Reshaping a nanobody against a pyridoxamine 5'-phosphate oxidase domain protein

The target is a pyridoxamine 5'-phosphate oxidase N-terminal domain-containing protein from Actinomycetes: MARLTDEVRRLFDDKNFAVLSTVEPDGAPHSTVVWVKRDEDDLLFALPRSRRKTANLYRDPRVSVAIFDPAGPYESVQVQGVAALQDDPDGTLIDELSHEYTGGPYPGFAGPNPEWVIARVTVEKVFSPWPA

The starting binder is a nanobody of 124 residues: QVQLQESGGGLVQAGGSLKLSCTASGLTLSLIDTGWFRQIARKKREFVASISGDDDGMNYLDSVKGRFIISRDDAKNTLYLQMNSLKPEDTAVYYCAALAIPIGGGKFTALDYWGQGTQVTVSS

Predicted starting complex, target first:
């Protein structure tokens, strides 16, 4: 379990968009742009159960997460870790993330019953432009 | 500049069909979550159908499953809704929507973009 420095924490706290990469059944990476919440040294993602990335994580919990601030493109970070999945039947995390990122409730693009899941990533390695 | 423009609405008899189109500029629809929502008079806007940006998975409101088909033409950057076996209860203003990420030099804000809507009226 790695500790996140203040510079890395700022990137995850500033409503930047993260790239979440998961492992496909054939070993290929699958990457999507997502919202992220930091909880201490863990990273949280709200995922509908039926999405490919969610199925990937149930099979293989390894993740890579990349994030940067486009206003300062040399401030990019990659982390590697493992995800633990937890049901969120009330959609508490997606609602929080939507308010943070859009200023309002989630618009419902995942359909009427997405069966929300929280992916909690325990960070194992941090690759950043700043000294540890 | 981001713009979503719906077309294809109109008046149709119950049991008939319509195909809605939504052409986007300033967004690449294949990279983001997109969908159709509708506003029945004096009700909250409701979800109708969507295509996921990450795996092209499709979701439908239960009451339209088997009757409505969402699709996307990536070359034309256009989202479609084929509406078959239309019922008077389907009468609504239909909106194309996308959940996009603005690219710029400042802080990011995710924005949900919406078209102006197209009226679908189904007569009995």
């Amino acid at each position: 379990m790695a500790r996140l420095t203040d510079e890395v924490r700022r990137l995850f706290d500033d409503k930047n968009f993260a790239v979440l990469s998961t492992v496909e059944p054939d070993g290929a990476p699958h990457s999507t742009v997502v919202w992220v919440k930091r909880d201490e040294d863990d990273l949280l993602f709200a995922l509908p159960r039926s999405r490919r990335k969610t199925a990937n994580l149930y099979r293989d919990p390894r993740v890579s997460v990349a994030i940067f601030d486009p206003a300062g493109p040399y401030e990019s970070v990659q982390v590697q870790g493992v995800a633990a999945l937890q049901d969120d039947p009330d959609g508490t995390l997606i609602d929080e993330l939507s308010h943070e990122y859009t200023g309002g409730p989630y618009p419902g693009f995942a359909g009427p019953n997405p069966e929300w899941v929280i992916a909690r990533v325990t960070v194992e390695k941090v690759f950043s432009p700043w000294p540890a | 500049q981001v713009q979503l423009q719906e077309s294809g609405g109109g008046l149709v008899q119950a049991g008939g069909s319509l195909k809605l189109s939504c052409t986007a500029s300033g967004l690449t629809l294949s990279l983001i979550d997109t969908g159709w929502f509708r506003q029945i008079a004096r009700k909250k806007r409701e979800f109708v159908a969507s295509i996921s940006g990450d795996d092209d998975g499709m979701n439908y409101l239960d009451s339209v499953k088997g009757r409505f088909i969402i699709s996307r033409d990536d070359a034309k950057n256009t989202l479609y809704l084929q509406m078959n076996s239309l019922k008077p209860e389907d009468t609504a203003v239909y909106y194309c929507a996308a959940l996009a990420i603005p690219i710029g030099g400042g802080k990011f804000t995710a924005l949900d973009y919406w078209g102006q809507g197209t009226q679908v009226t189904v007569s009995s």

Numbering is sequential along each chain, not by an antibody scheme. The site is built largely from loops. Target Arg51, Arg52 and Lys53 form a basic patch facing binder Asp33, Ser52, Asp54 and Asp55. Target Phe109 lies among binder Asp33, Phe37, Phe47, Ala97 and Leu99, while target Phe17, Trp35 and Pro70 offer a mostly nonpolar surface to CDR3.

However plausible, all structures and binding effects here are computed, not measured. Each mutant is compared with the parent, the best design so far, and its swaps are kept only if it improves on that parent.

How would binding shift if the binder took on Gly104Trp/Gly106Met?

Prediction: It would likely weaken. Neither CDR3 glycine has a lasting contact with the target. The new Trp104 rests against target Phe68 and Pro73, while Met106 finds no partner. The added contact does not explain the decline; perhaps the loop needs glycine's flexibility.

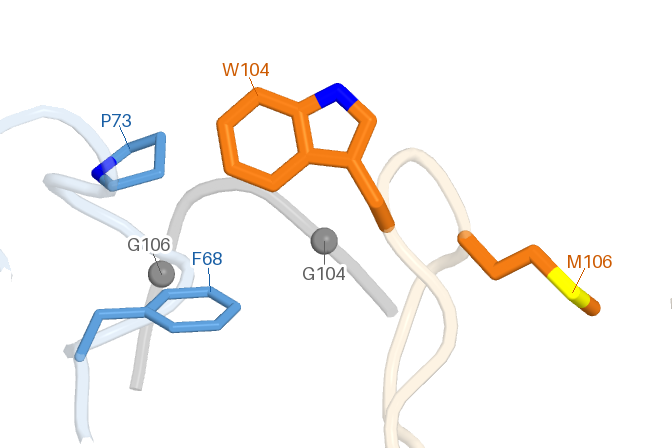
Gly104Trp/Gly106Met near target Phe68 and Pro73, with the old binder laid onto the new pose, old side chains gray, new ones orange and target residues blue. Throughout, dashed lines are the polar contacts of just the one model drawn; a bond that most other predictions lack is treated as absent in the text.

Could you say whether Pro102Tyr/Ala110Ser is favourable for binding?

Prediction: Yes, favourable, and this mutant becomes the parent. In CDR3, Ser110 keeps alanine's contacts with target Phe17 and Trp35, reaches target Tyr101, and adds a hydrogen bond to that tryptophan. Binder Phe108 gains target Phe68, though binder Ile101 loses target Val33. The hydrogen bond is a plausible cause, since binder position 102 has no steady contact before or after, but the swaps are not tested separately.

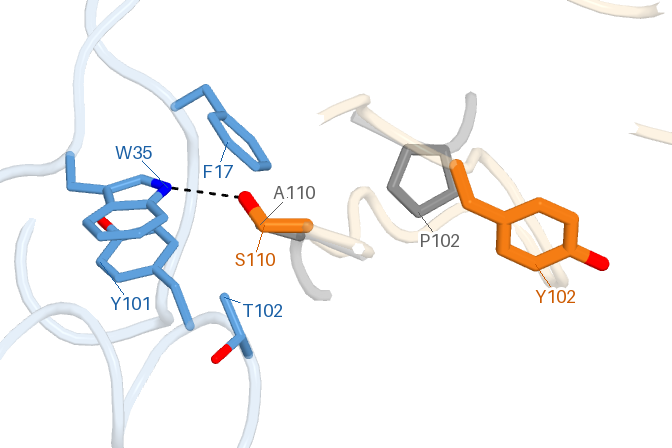
Ala110Ser and Pro102Tyr with target Phe17, Trp35, Tyr101 and Thr102.

Is binding impaired by Asn59Leu/Lys107Trp?

Prediction: Yes, impaired. In CDR2, Leu59 settles against target Ala110, which asparagine only brushes. In CDR3, Trp107 merely grazes target Pro70, much as lysine does. Binder Ile101 regains target Val33, but binder Ser110 loses target Phe17 and Tyr101. The extra hydrophobic bulk seems to buy little at these marginal positions.

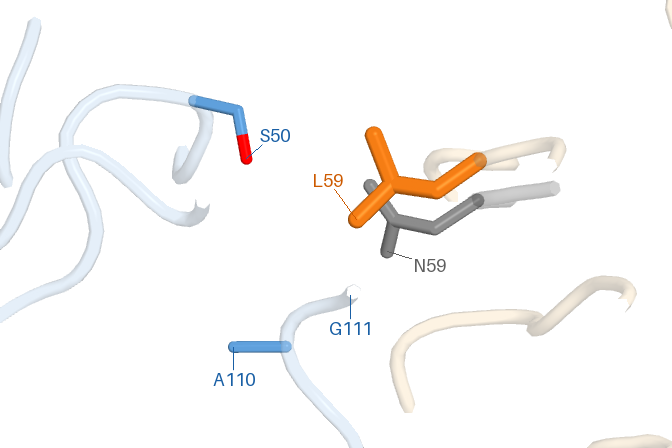
Asn59Leu beside target Ser50, Ala110 and Gly111.

How does Asp33Ile/Ser110Tyr rate as a change to binding?

Prediction: Very harmful, most likely. The mutant cannot be placed reliably on the target, so only the parent's contacts offer clues. Isoleucine cannot keep the salt bridge from Asp33 in CDR1 to target Arg51, and tyrosine may be too large for serine's place against target Trp35. Either could be responsible.

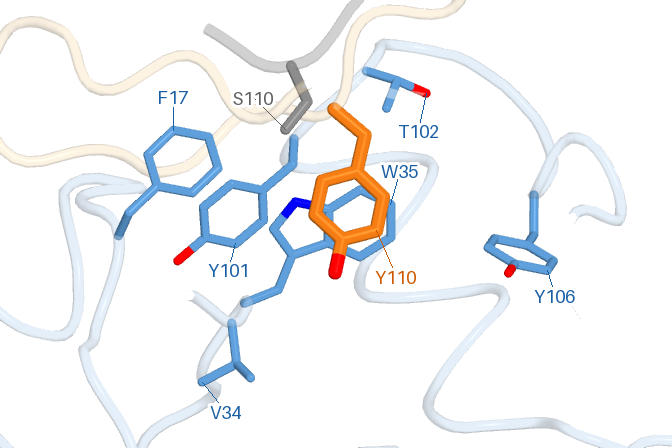
Ser110Tyr laid onto the parent's pose, among target Phe17, Trp35, Tyr101 and their neighbours.

What would happen to binding with Ser52Pro/Leu99Gly?

Prediction: It would likely weaken. In CDR2, Pro52 still touches target Arg51 but lacks serine's hydrogen bond to it. In CDR3, Leu99 spans target Trp35 and Phe109, whereas glycine hardly reaches the latter. Binder Ser110 also loses its packing against target Trp35. Both the polar and the nonpolar losses may contribute.

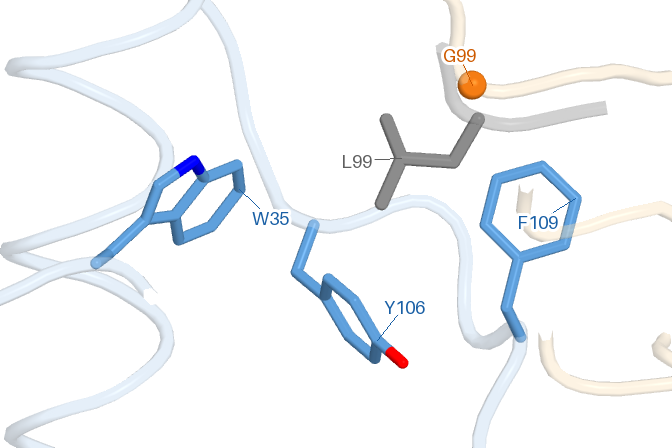
Leu99Gly with target Trp35, Tyr106 and Phe109.

Is Asn59Asp/Ala97Asn a favourable change?

Prediction: No, strongly unfavourable, and no dependable bound arrangement emerges. Binder Ala97, at the base of CDR3, lies against target Phe109, where a larger, polar asparagine probably fits poorly. The other swap adds a charge where binder Asn59 only skims the target, and its share is unknown.

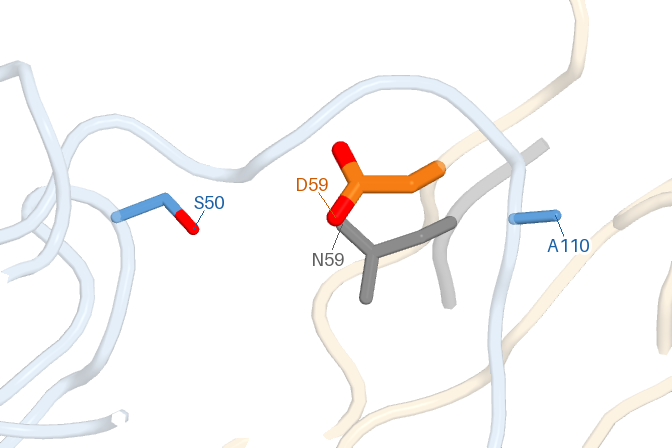
Asn59Asp near target Ser50 and Ala110.

Does Asp33Thr/Ala97Ile impair binding?

Prediction: Yes, severely, leaving the binder's placement uncertain. Both original residues touch target Phe109. Threonine gives up the charge that pairs with target Arg51, and branched isoleucine may crowd the phenylalanine ring despite being nonpolar.

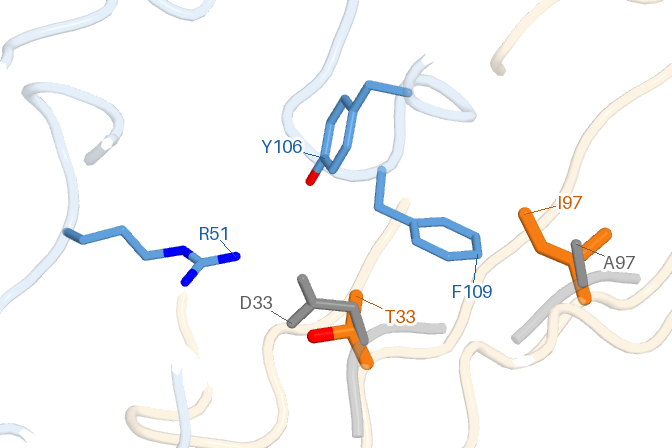
Asp33Thr/Ala97Ile with target Arg51, Tyr106 and Phe109.

How would you rate Gly35Asp/Ala97Ser for binding?

Prediction: Very harmful, most likely, with no trustworthy model of the complex. In the parent, Gly35 of CDR1 just reaches target Phe109, and binder Ala97 sits against it. A carboxylate and a hydroxyl would plausibly make the space around this ring both tighter and too polar.

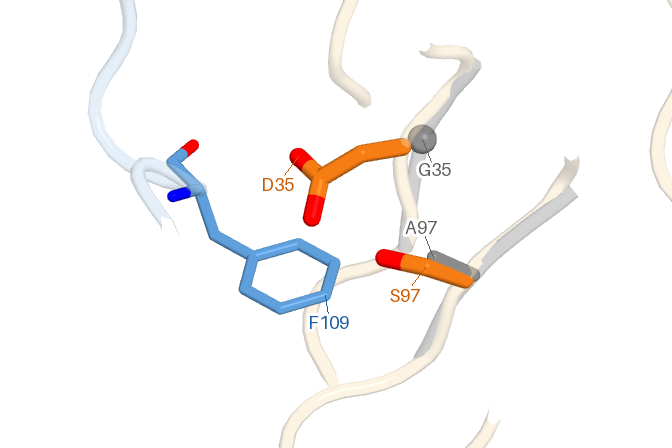
Gly35Asp/Ala97Ser laid onto the parent's pose beside target Phe109.

How would binding shift with Ala97Phe/Ile101Lys?

Prediction: It would likely weaken sharply, and the binder finds no convincing position. Phenylalanine may claim the room that target Phe109 needs. Farther along CDR3, lysine brings a charge to the spot where Ile101 makes a nonpolar contact with target Phe17.

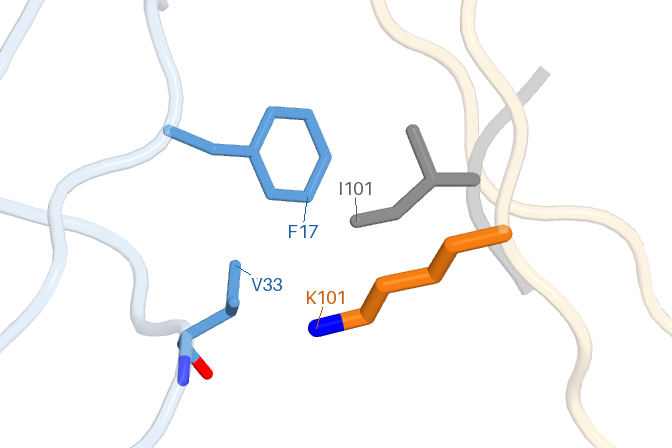
Ile101Lys with target Phe17 and Val33.

Would Thr34Lys/Ile101Met be favourable for binding?

Prediction: Yes, favourable, and both swaps pass into the parent. Binder Met101 keeps target Phe17 and recovers target Val33, perhaps because an unbranched, flexible chain follows this surface better. Binder Ile103 and Phe108 gain target Pro70 and Asn16 respectively, while binder Ser110 loses target Phe17. Position 34 in CDR1 only grazes target Phe109 either way, but its contribution cannot be excluded.

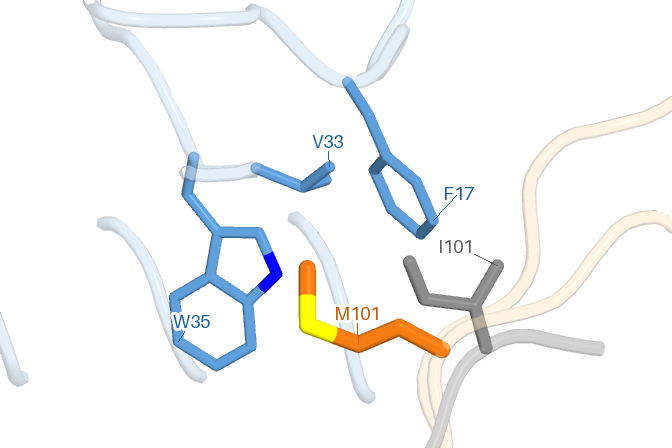
Ile101Met with target Phe17, Val33 and Trp35.

Is binding impaired by Asp54Gly/Leu99Thr?

Prediction: Yes, greatly. Asp54 in CDR2 forms salt bridges with target Arg51 and Lys53, whereas glycine offers just a backbone hydrogen bond to target His30. Binder Thr99 loses target Trp35 and only brushes target Pro107 and Phe109. The mutant thus appears to give up charge pairing and hydrophobic packing together.

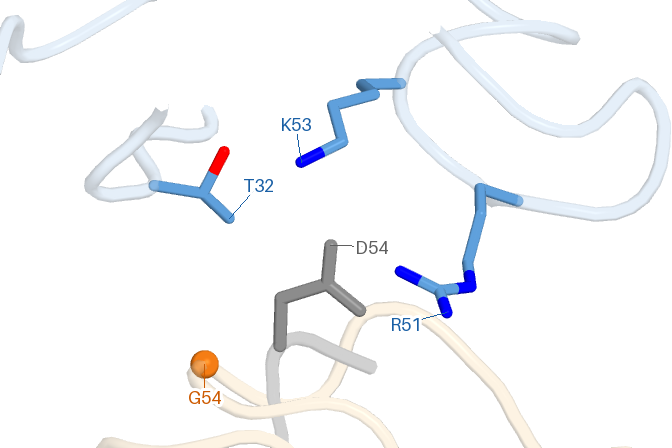
Asp54Gly with target Thr32, Arg51 and Lys53.

How does Ala97Gly/Leu111Lys rate as a modification?

Prediction: Beneficial, most likely, and this mutant is the new parent. Binder Gly97 scarcely touches target Phe109, but framework Trp114 now meets that ring, while binder Phe37 loses target Pro107. Removing a methyl group may let the ring settle against the tryptophan. CDR3 position 111 has no steady target contact as leucine or lysine, though an indirect effect remains possible.

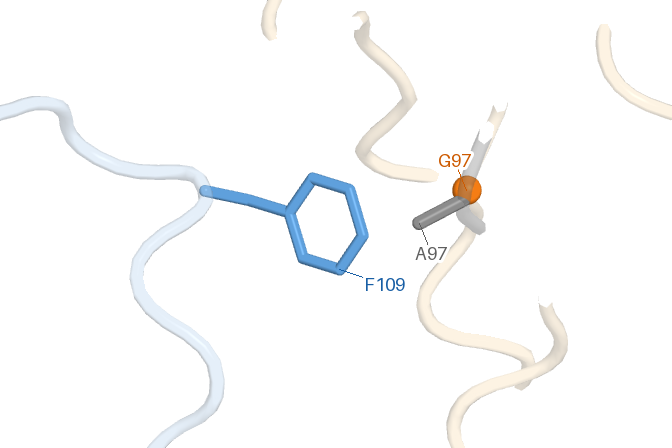
Ala97Gly beside target Phe109.

How would binding respond to Ser52Arg/Thr109Asn?

Prediction: It would likely weaken. The binder's new arginine forms hydrogen bonds with target Ser50, but it trades serine's hydrogen bond to target Arg51 for a nearby positive charge. Repulsion may outweigh the new bonds. Binder position 109, in CDR3, stays in only glancing contact with target Phe17.

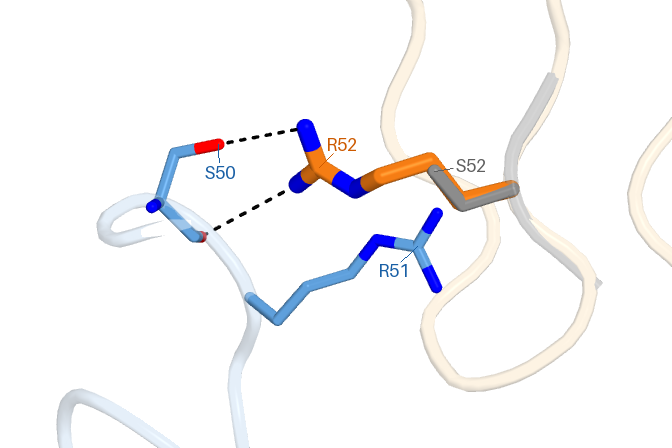
Ser52Arg with target Ser50 and Arg51.

Could you say whether Asp54Thr/Phe108Leu favours binding?

Prediction: No, it is strongly unfavourable. Neutral Thr54 loses the binder's salt bridges from that position to target Arg51 and Lys53, and binder Ser52 loses its hydrogen bond too. In CDR3, Phe108 covers target Asn16, Phe17, Phe68 and Pro70, but leucine holds only the proline, from which binder Ile103 also slips. Damage to two separate patches may explain the size of the drop.

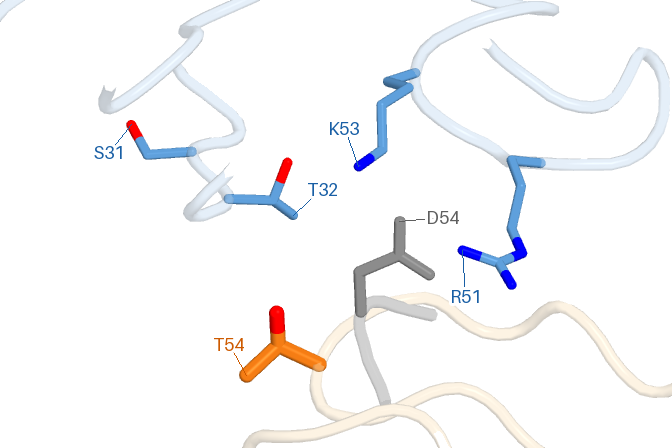
Asp54Thr with target Ser31, Thr32, Arg51 and Lys53.

Does binding suffer with Gly97Thr/Leu99Ile?

Prediction: Yes, badly. Binder Thr97 now presses against target Phe109, and binder Ile99 adds target Tyr106 and Pro107 to leucine's partners. However, binder Trp114 loses target Phe109, and binder Asp54 loses its backbone hydrogen bond to target His30. More contact need not mean a better fit: these branched side chains may hold the ring out of its preferred seat.

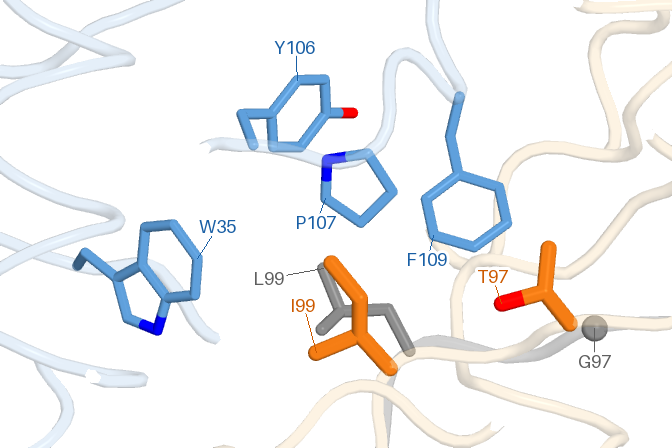
Gly97Thr/Leu99Ile with target Trp35, Tyr106, Pro107 and Phe109.

How would you rate Ser52Ala/Leu99Glu?

Prediction: Very harmful, most likely. Binder Ala52 stays against target Arg51 but has no hydroxyl to bond with it. Binder Glu99 keeps target Phe109 and loses target Trp35, and it probably pays a price for bringing a charge onto this aromatic surface.

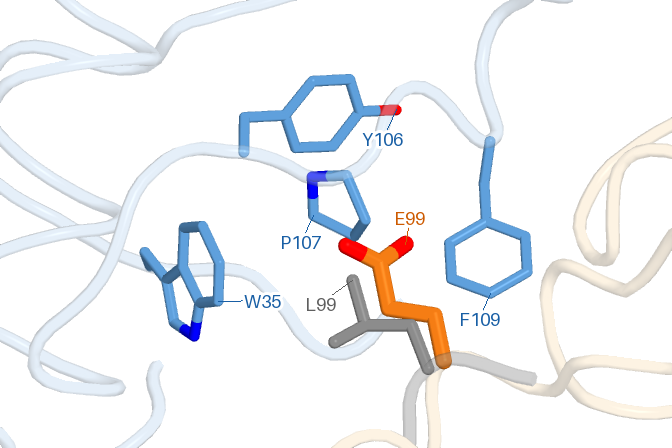
Leu99Glu with target Trp35, Tyr106, Pro107 and Phe109.

How would binding shift if the binder took on Phe108Leu/Ser110Gly?

Prediction: It would likely weaken a great deal. Binder Leu108 retains target Phe17 and Pro70 but loses Asn16 and Phe68, and binder Ile103 again leaves the proline. Binder Gly110 makes a backbone-to-backbone hydrogen bond with target Tyr101, yet gives up serine's packing and its bond to target Trp35. The smaller residues seem to leave this surface poorly covered.

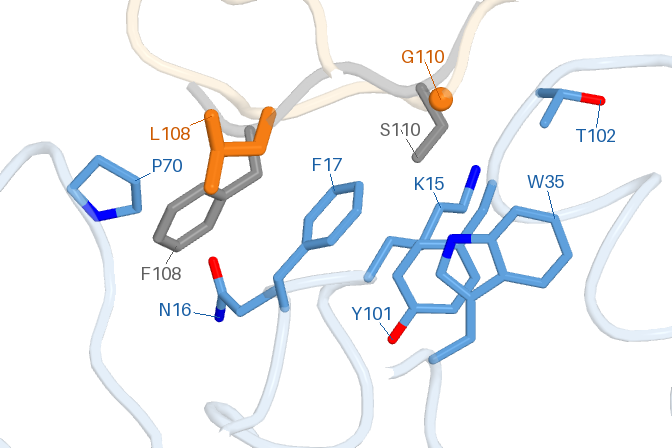
Phe108Leu/Ser110Gly with target Asn16, Phe17, Trp35, Pro70, Tyr101 and their neighbours.

The best design overall carries Thr34Lys/Ala97Gly/Ile101Met/Pro102Tyr/Ala110Ser/Leu111Lys. Its interface is modelled with confidence, and it is predicted to bind far better than the starting nanobody: QVQLQESGGGLVQAGGSLKLSCTASGLTLSLIDKGWFRQIARKKREFVASISGDDDGMNYLDSVKGRFIISRDDAKNTLYLQMNSLKPEDTAVYYCGALAMYIGGGKFTSKDYWGQGTQVTVSS

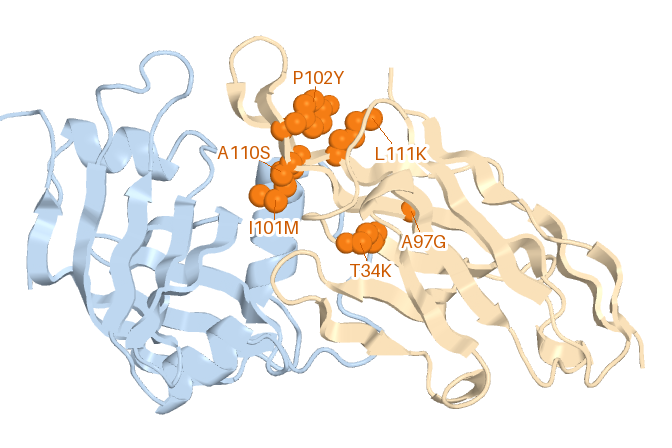
The whole final complex, with the target pale blue, the binder pale orange and the side chains that differ from the start as orange spheres.

Because the swaps come in pairs, what this target wants at any one position is an inference. Around target Phe109, the predictions favour an open, nonpolar pocket lined by binder Phe37, Phe47, Leu99 and Trp114, with glycine at binder positions 35 and 97. Every mutant with something larger than alanine at 97 fares far worse, and every mutant that replaces Leu99 loses ground.

Facing target Arg51 and Lys53, the predictions favour aspartate at binder positions 33 and 54 and a small, hydrogen-bonding serine at 52. Across target Phe17, Trp35 and Pro70, they favour flexible, nonpolar methionine at binder position 101, a broad aromatic ring at 108 and a small hydroxyl at 110. Binder Lys34, Tyr102 and Lys111 are carried along without a clear interface role. The changes to avoid, as far as predicted binding goes, are crowding or charging the pocket for target Phe109, removing acids or adding positive charge opposite the basic patch, shrinking binder Phe108, and adding bulky hydrophobic residues at binder positions 104, 106 and 107.